# A nanobody against a DUF7344 domain protein

The binder covered a surface of strands, loops and adjoining helix on a DUF7344 domain-containing protein from Natrialbaceae. Acidic side chains and arginines lay there beside the nonpolar faces of proline, valine and tryptophan. All structures and binding outcomes described here were computed predictions, and none was measured.

Target sequence: MVVWSTVEALVAIVAAVDETVVHALHSAGALAHTARRRALSILLEREPVGRERLAALLAADEAVPHDDAERIELTLHHEHLPRLEAELFVEYDHRSGDVVLWKEPDAVRESLESV

Starting nanobody: QVQLVESGGGLVQAGGSLRLSCAASGNILSYNMWGWYRQTPGSQRELVATILNSERGYAGNTNYVDSVKGRFTISGDNAKNTVYLQMSSLKPEDTAVYYCNLKDFDRAVEKSYDYWGQGTQVTVSS

Residues are numbered sequentially along each chain, without an antibody numbering scheme. Every mutation was in the binder, and each variant was compared with the parent sequence, meaning the best design up to that point.

## 1. K103R

K103R, in CDR3, weakened predicted binding and was not kept. The lysine had formed a salt bridge with target E47 and a hydrogen bond to the backbone of target L101. With arginine, the nanobody docked differently, and the side chain paired with target E91 and D93, close to the like charge of R95. Conserving the charge did not conserve the partners.

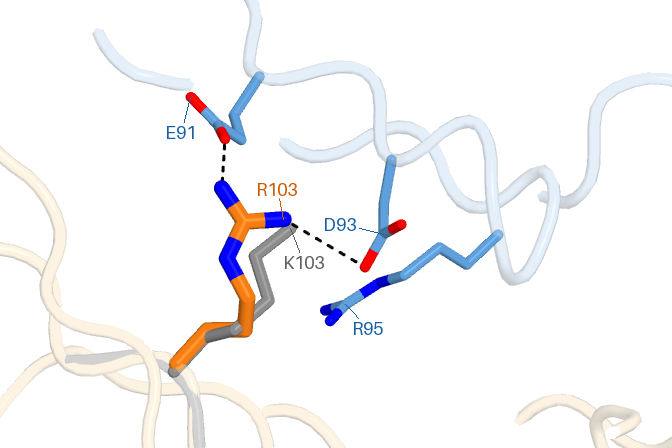
K103R with the old binder laid onto the new pose, showing the old side chain in gray, the new one in orange, and target E91, D93 and R95 in blue. In every panel, a dashed line is a polar contact in that particular model; the text counts only contacts that most of the models share.

## 2. S112K

S112K, also in CDR3, came out ahead in the prediction and entered the parent sequence. Serine had hydrogen-bonded to target E47. Lysine lay against the same glutamate, making a salt bridge and a hydrogen bond between the two backbones. The added charge pairing probably helped, although contacts also changed elsewhere, with binder K103 gaining a salt bridge to target E104.

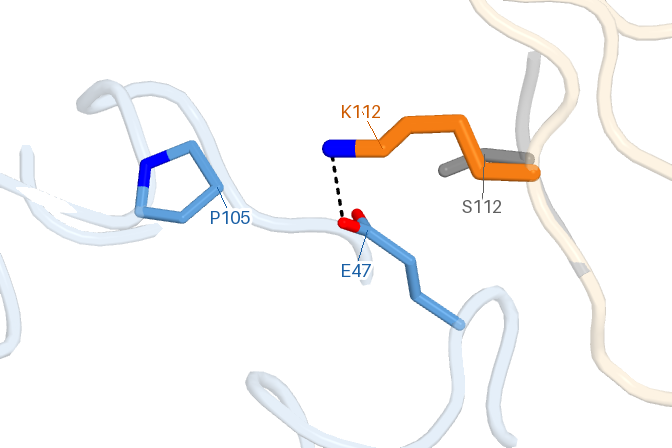
S112K beside target E47 and P105.

## 3. Y31S

With Y31S in CDR1, predicted binding was far weaker, and tyrosine stayed. Its ring had rested against target P48, D98 and V100, whereas the serine variant could not be placed reliably on the target. Serine retains a hydroxyl but presumably offered too little nonpolar surface to cover this patch.

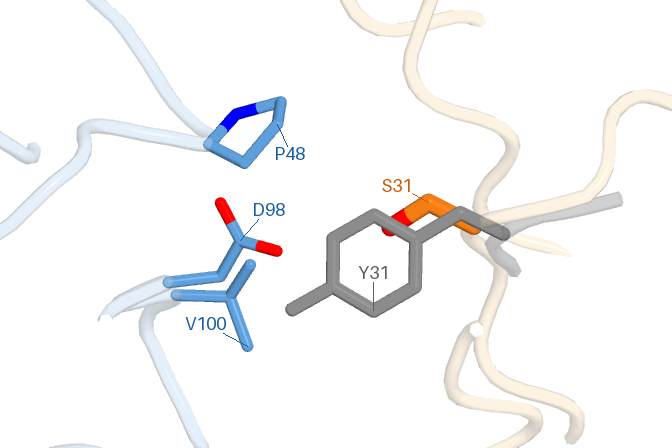
Y31S laid onto the parent's pose, with target P48, D98 and V100.

## 4. E110G

The CDR3 mutation E110G fell far behind in the prediction and was discarded. The glutamate had formed salt bridges with target R46 and R53, while its backbone hydrogen-bonded to that of target E47. With glycine the binder shifted, and the residue only grazed target W102. Losing the charge and loosening the backbone may both have contributed.

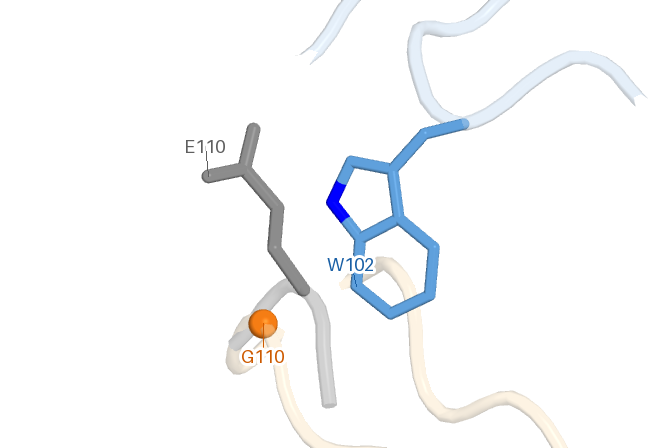
E110G near target W102, with the old binder laid onto the new pose.

## 5. F105T

Predicted binding dropped sharply with F105T, so CDR3 kept its phenylalanine. The ring had lain against target E47, P48 and V100, and no dependable arrangement of the complex emerged without it. A short, branched threonine probably could not span the same surface.

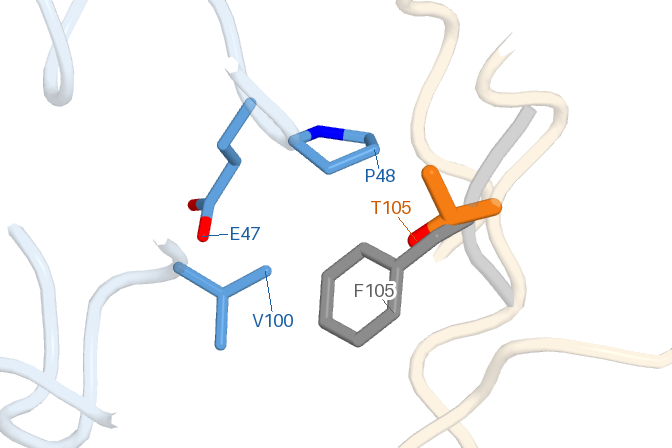
F105T laid onto the parent's pose, with target E47, P48 and V100.

## 6. K103L

K103L came out far behind the parent sequence in the prediction and was dropped. In the parent, the lysine paired with target E104; leucine cannot make that salt bridge, and the binder's placement became uncertain. Since arginine had also fared worse, the preference for lysine seemed to involve more than positive charge.

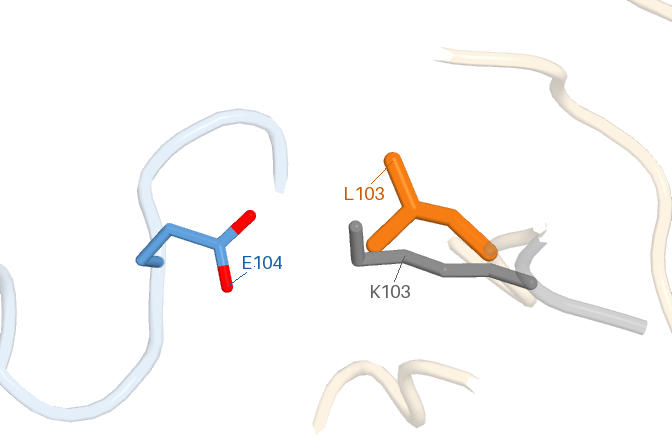
K103L laid onto the parent's pose, with target E104.

## 7. M33R

M33R, in CDR1, strengthened predicted binding and was carried forward with S112K. Methionine had made only glancing contact with target E91, V100 and L101. Arginine formed a salt bridge with E91 and a hydrogen bond to the backbone of L101. Its guanidinium group can donate hydrogen bonds in several directions, which plausibly suited a site offering both a carboxylate and an accessible strand backbone.

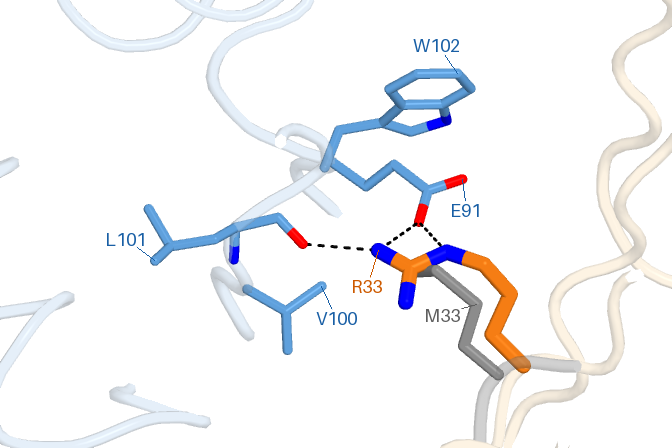
M33R among target E91, V100, L101 and W102.

## 8. Y58M

The CDR2 mutation Y58M gave much weaker predicted binding and was set aside. The tyrosine had merely brushed target R95, yet the methionine variant had no well-defined position on the target. That faint contact does not explain so large a loss. The ring may have supported the shape of CDR2, but this is conjecture.

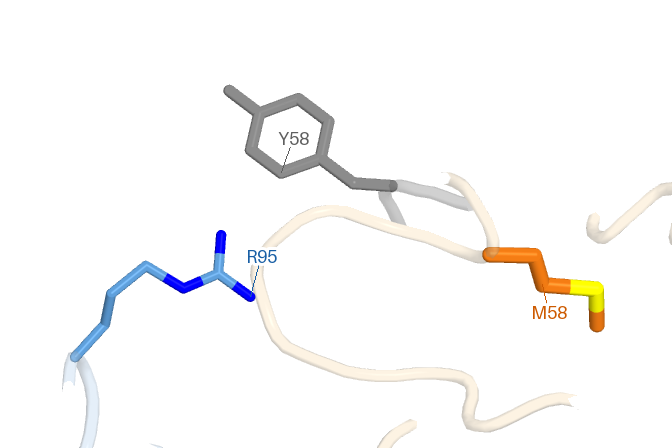
Y58M laid onto the parent's pose, with target R95.

## 9. Y31I

Y31I came out behind in the prediction, leaving the parent sequence unchanged. Where tyrosine had covered target P48, D98 and V100, isoleucine just reached D98. Binder R107 also lost its packing against target P48 and D98. Hydrophobicity alone was apparently insufficient, perhaps because isoleucine branches close to the backbone and fitted the patch poorly.

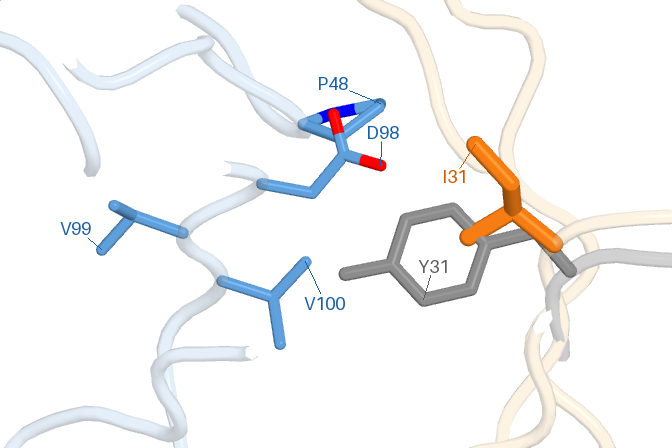
Y31I beside target P48, D98, V99 and V100.

## 10. Y31S

Y31S, now in a parent containing R33, again made predicted binding far weaker and was rejected. The tyrosine's contacts with target P48, D98 and V100 gave way to an uncertain docking. The salt bridge gained at binder position 33 evidently could not compensate for a small polar residue at 31.

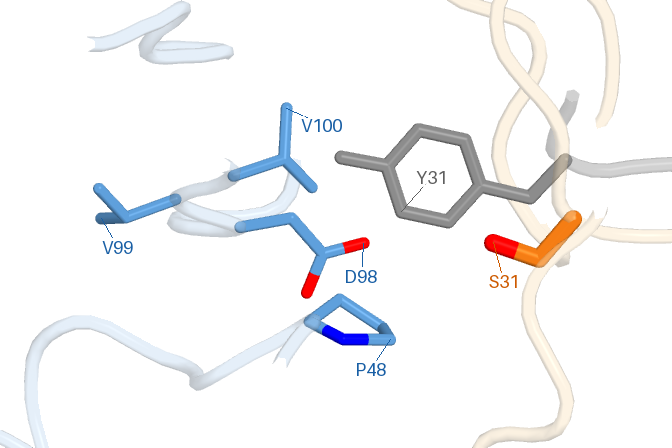
Y31S beside target P48, D98, V99 and V100.

## 11. E110Q

With E110Q the design fell well behind in the prediction, and glutamate remained. It had lain against target R46 and R53 and formed salt bridges with both, while the glutamine variant yielded no trustworthy complex. Glutamine has nearly the same size and shape but is neutral, so the comparison pointed to negative charge as the essential feature.

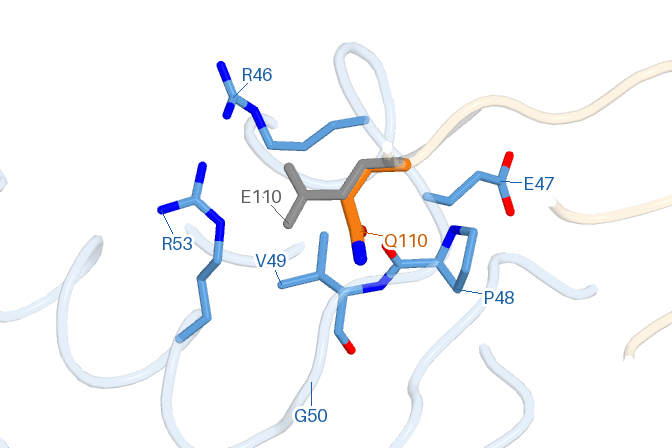
E110Q laid onto the parent's pose, with target residues including R46, E47 and R53.

## 12. E110A

Predicted binding was far weaker for E110A, which was not retained. Alanine still touched target R46, but the salt bridges to R46 and R53 vanished, as did the backbone hydrogen bonds from binder residues 110 and 111 to target E47. Together with glycine and glutamine, this suggested that the charge helped hold CDR3 in register along the target loop.

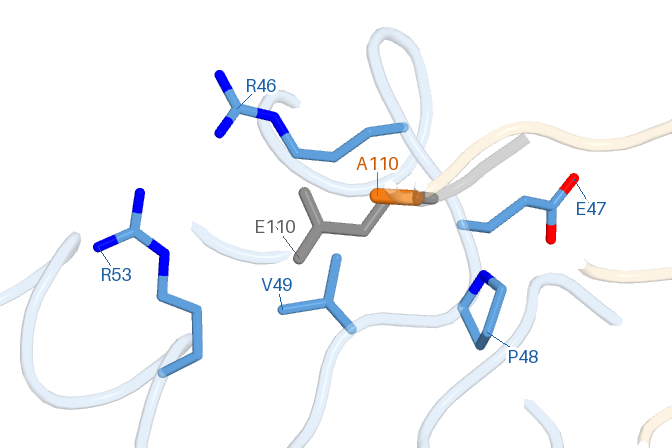
E110A beside target R46, E47, P48, V49 and R53.

## 13. Y31L

Y31L came out ahead in the prediction and joined M33R and S112K in the parent sequence. Leucine kept the tyrosine's contacts with target P48 and D98 but gave up V100. Elsewhere, binder R56 gained a hydrogen bond to the backbone of target R95 and contact with S96, and binder N63 hydrogen-bonded to target E91. The salt bridge from binder K103 to target E104 disappeared, along with a close approach of binder D114 to that same acid.

Leucine branches farther from the backbone than isoleucine, which may have let it cover the patch while the rest of the binder settled more favorably.

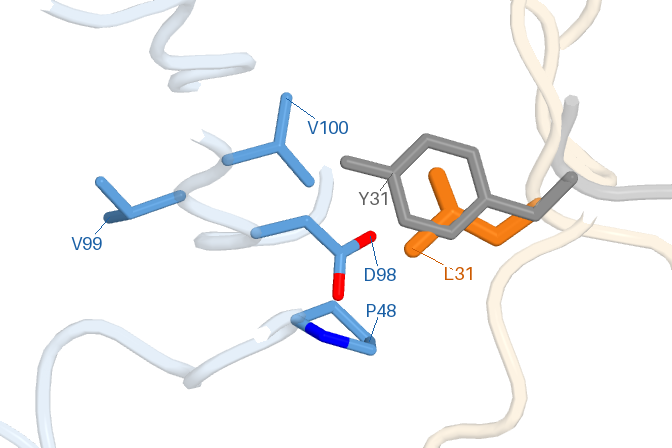
Y31L beside target P48, D98, V99 and V100.

## 14. A59S

A59S, in CDR2, left predicted binding about the same and was not adopted. Alanine had only skimmed target R95, and serine found no consistent partner. Binder R56 lost its hydrogen bond to the R95 backbone at no evident cost, suggesting that this bond alone contributed little.

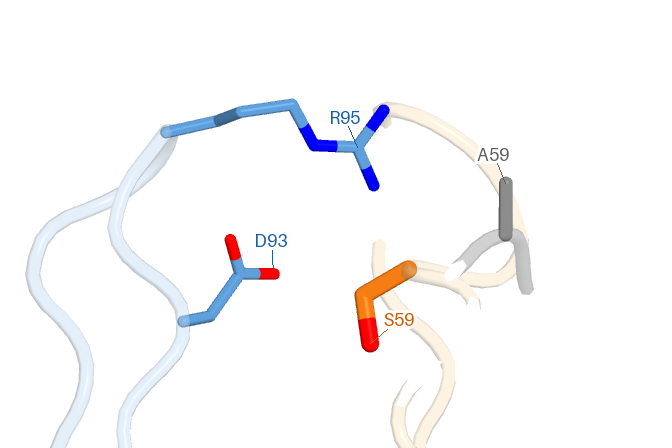
A59S near target D93 and R95.

## 15. F105H

F105H greatly weakened predicted binding, so phenylalanine was retained. In place of a ring seated against target E47, P48 and V100, the prediction offered no reliable binding geometry. Histidine is aromatic but smaller and more polar. Read alongside threonine, it implied a need for a large nonpolar face.

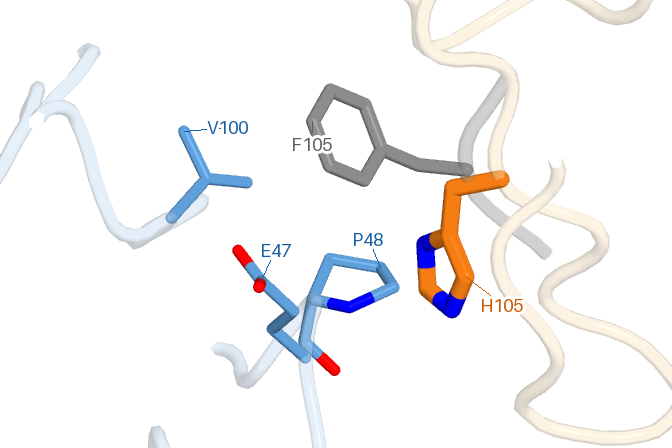
F105H laid onto the parent's pose, with target E47, P48 and V100.

## 16. L31N

The prediction put L31N far behind, and leucine stayed. It had rested on target P48 and D98, whereas the asparagine variant could not be docked with any certainty. Asparagine resembles leucine in outline but ends in an amide, which is costly to remove from water and was probably a poor partner for the proline ring.

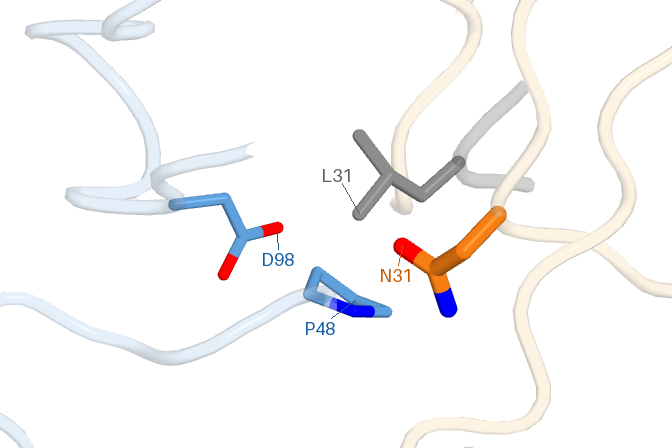
L31N laid onto the parent's pose, with target P48 and D98.

## 17. T50L

T50L, in CDR2, gave weaker predicted binding and was not kept. Threonine had both lain against target W102 and hydrogen-bonded to it; leucine preserved only the packing. Binder R33 also lost contact with W102, and binder N63 its hydrogen bond to target E91. The missing hydroxyl and the added bulk may each have disturbed this cluster.

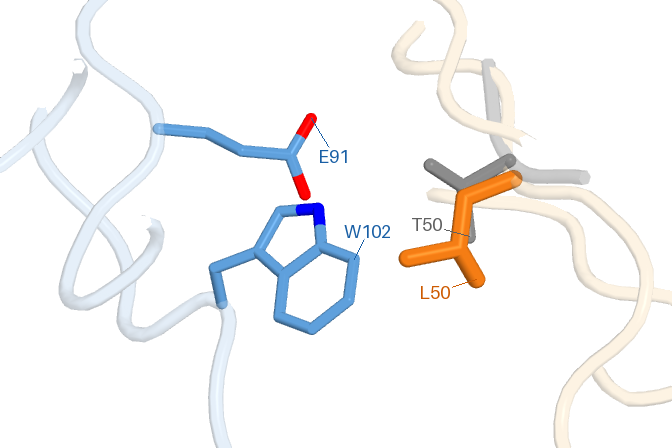
T50L beside target E91 and W102.

## The resulting design

The best design overall was Y31L+M33R+S112K. Its predicted binding was far stronger than that of the starting nanobody, and its interface was modelled with confidence.

Final sequence: QVQLVESGGGLVQAGGSLRLSCAASGNILSLNRWGWYRQTPGSQRELVATILNSERGYAGNTNYVDSVKGRFTISGDNAKNTVYLQMSSLKPEDTAVYYCNLKDFDRAVEKKYDYWGQGTQVTVSS

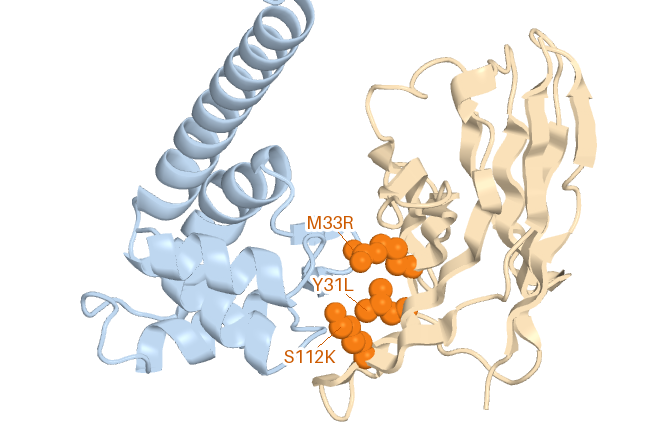
The whole final complex, with the target pale blue, the binder pale orange, and the side chains of Y31L+M33R+S112K as orange spheres.

## What this target wants from a binder

The predictions favor charges matched to their local partners. Binder position 110 calls for glutamate facing target R46 and R53, position 112 for lysine against target E47, and position 33 for arginine between target E91 and the L101 backbone. Backbone hydrogen bonds from binder residues 110 and 111 to target E47 accompany these pairs.

Around target P48, they favor nonpolar side chains of the appropriate shape: phenylalanine at binder position 105 and leucine at 31, where tyrosine is the next best of those tried. Beside target W102, they prefer the small, hydrogen-bonding threonine to leucine at binder position 50. They also favor keeping binder K103 and Y58, although neither made a substantial target contact in the final model.

The changes to avoid, by these predictions, are neutralizing binder E110, putting smaller polar residues at 31 or 105, and assuming that similar side chains are interchangeable. Arginine for lysine at 103 and glutamine for glutamate at 110 both weakened predicted binding, and at 31 the isomers leucine and isoleucine moved it in opposite directions.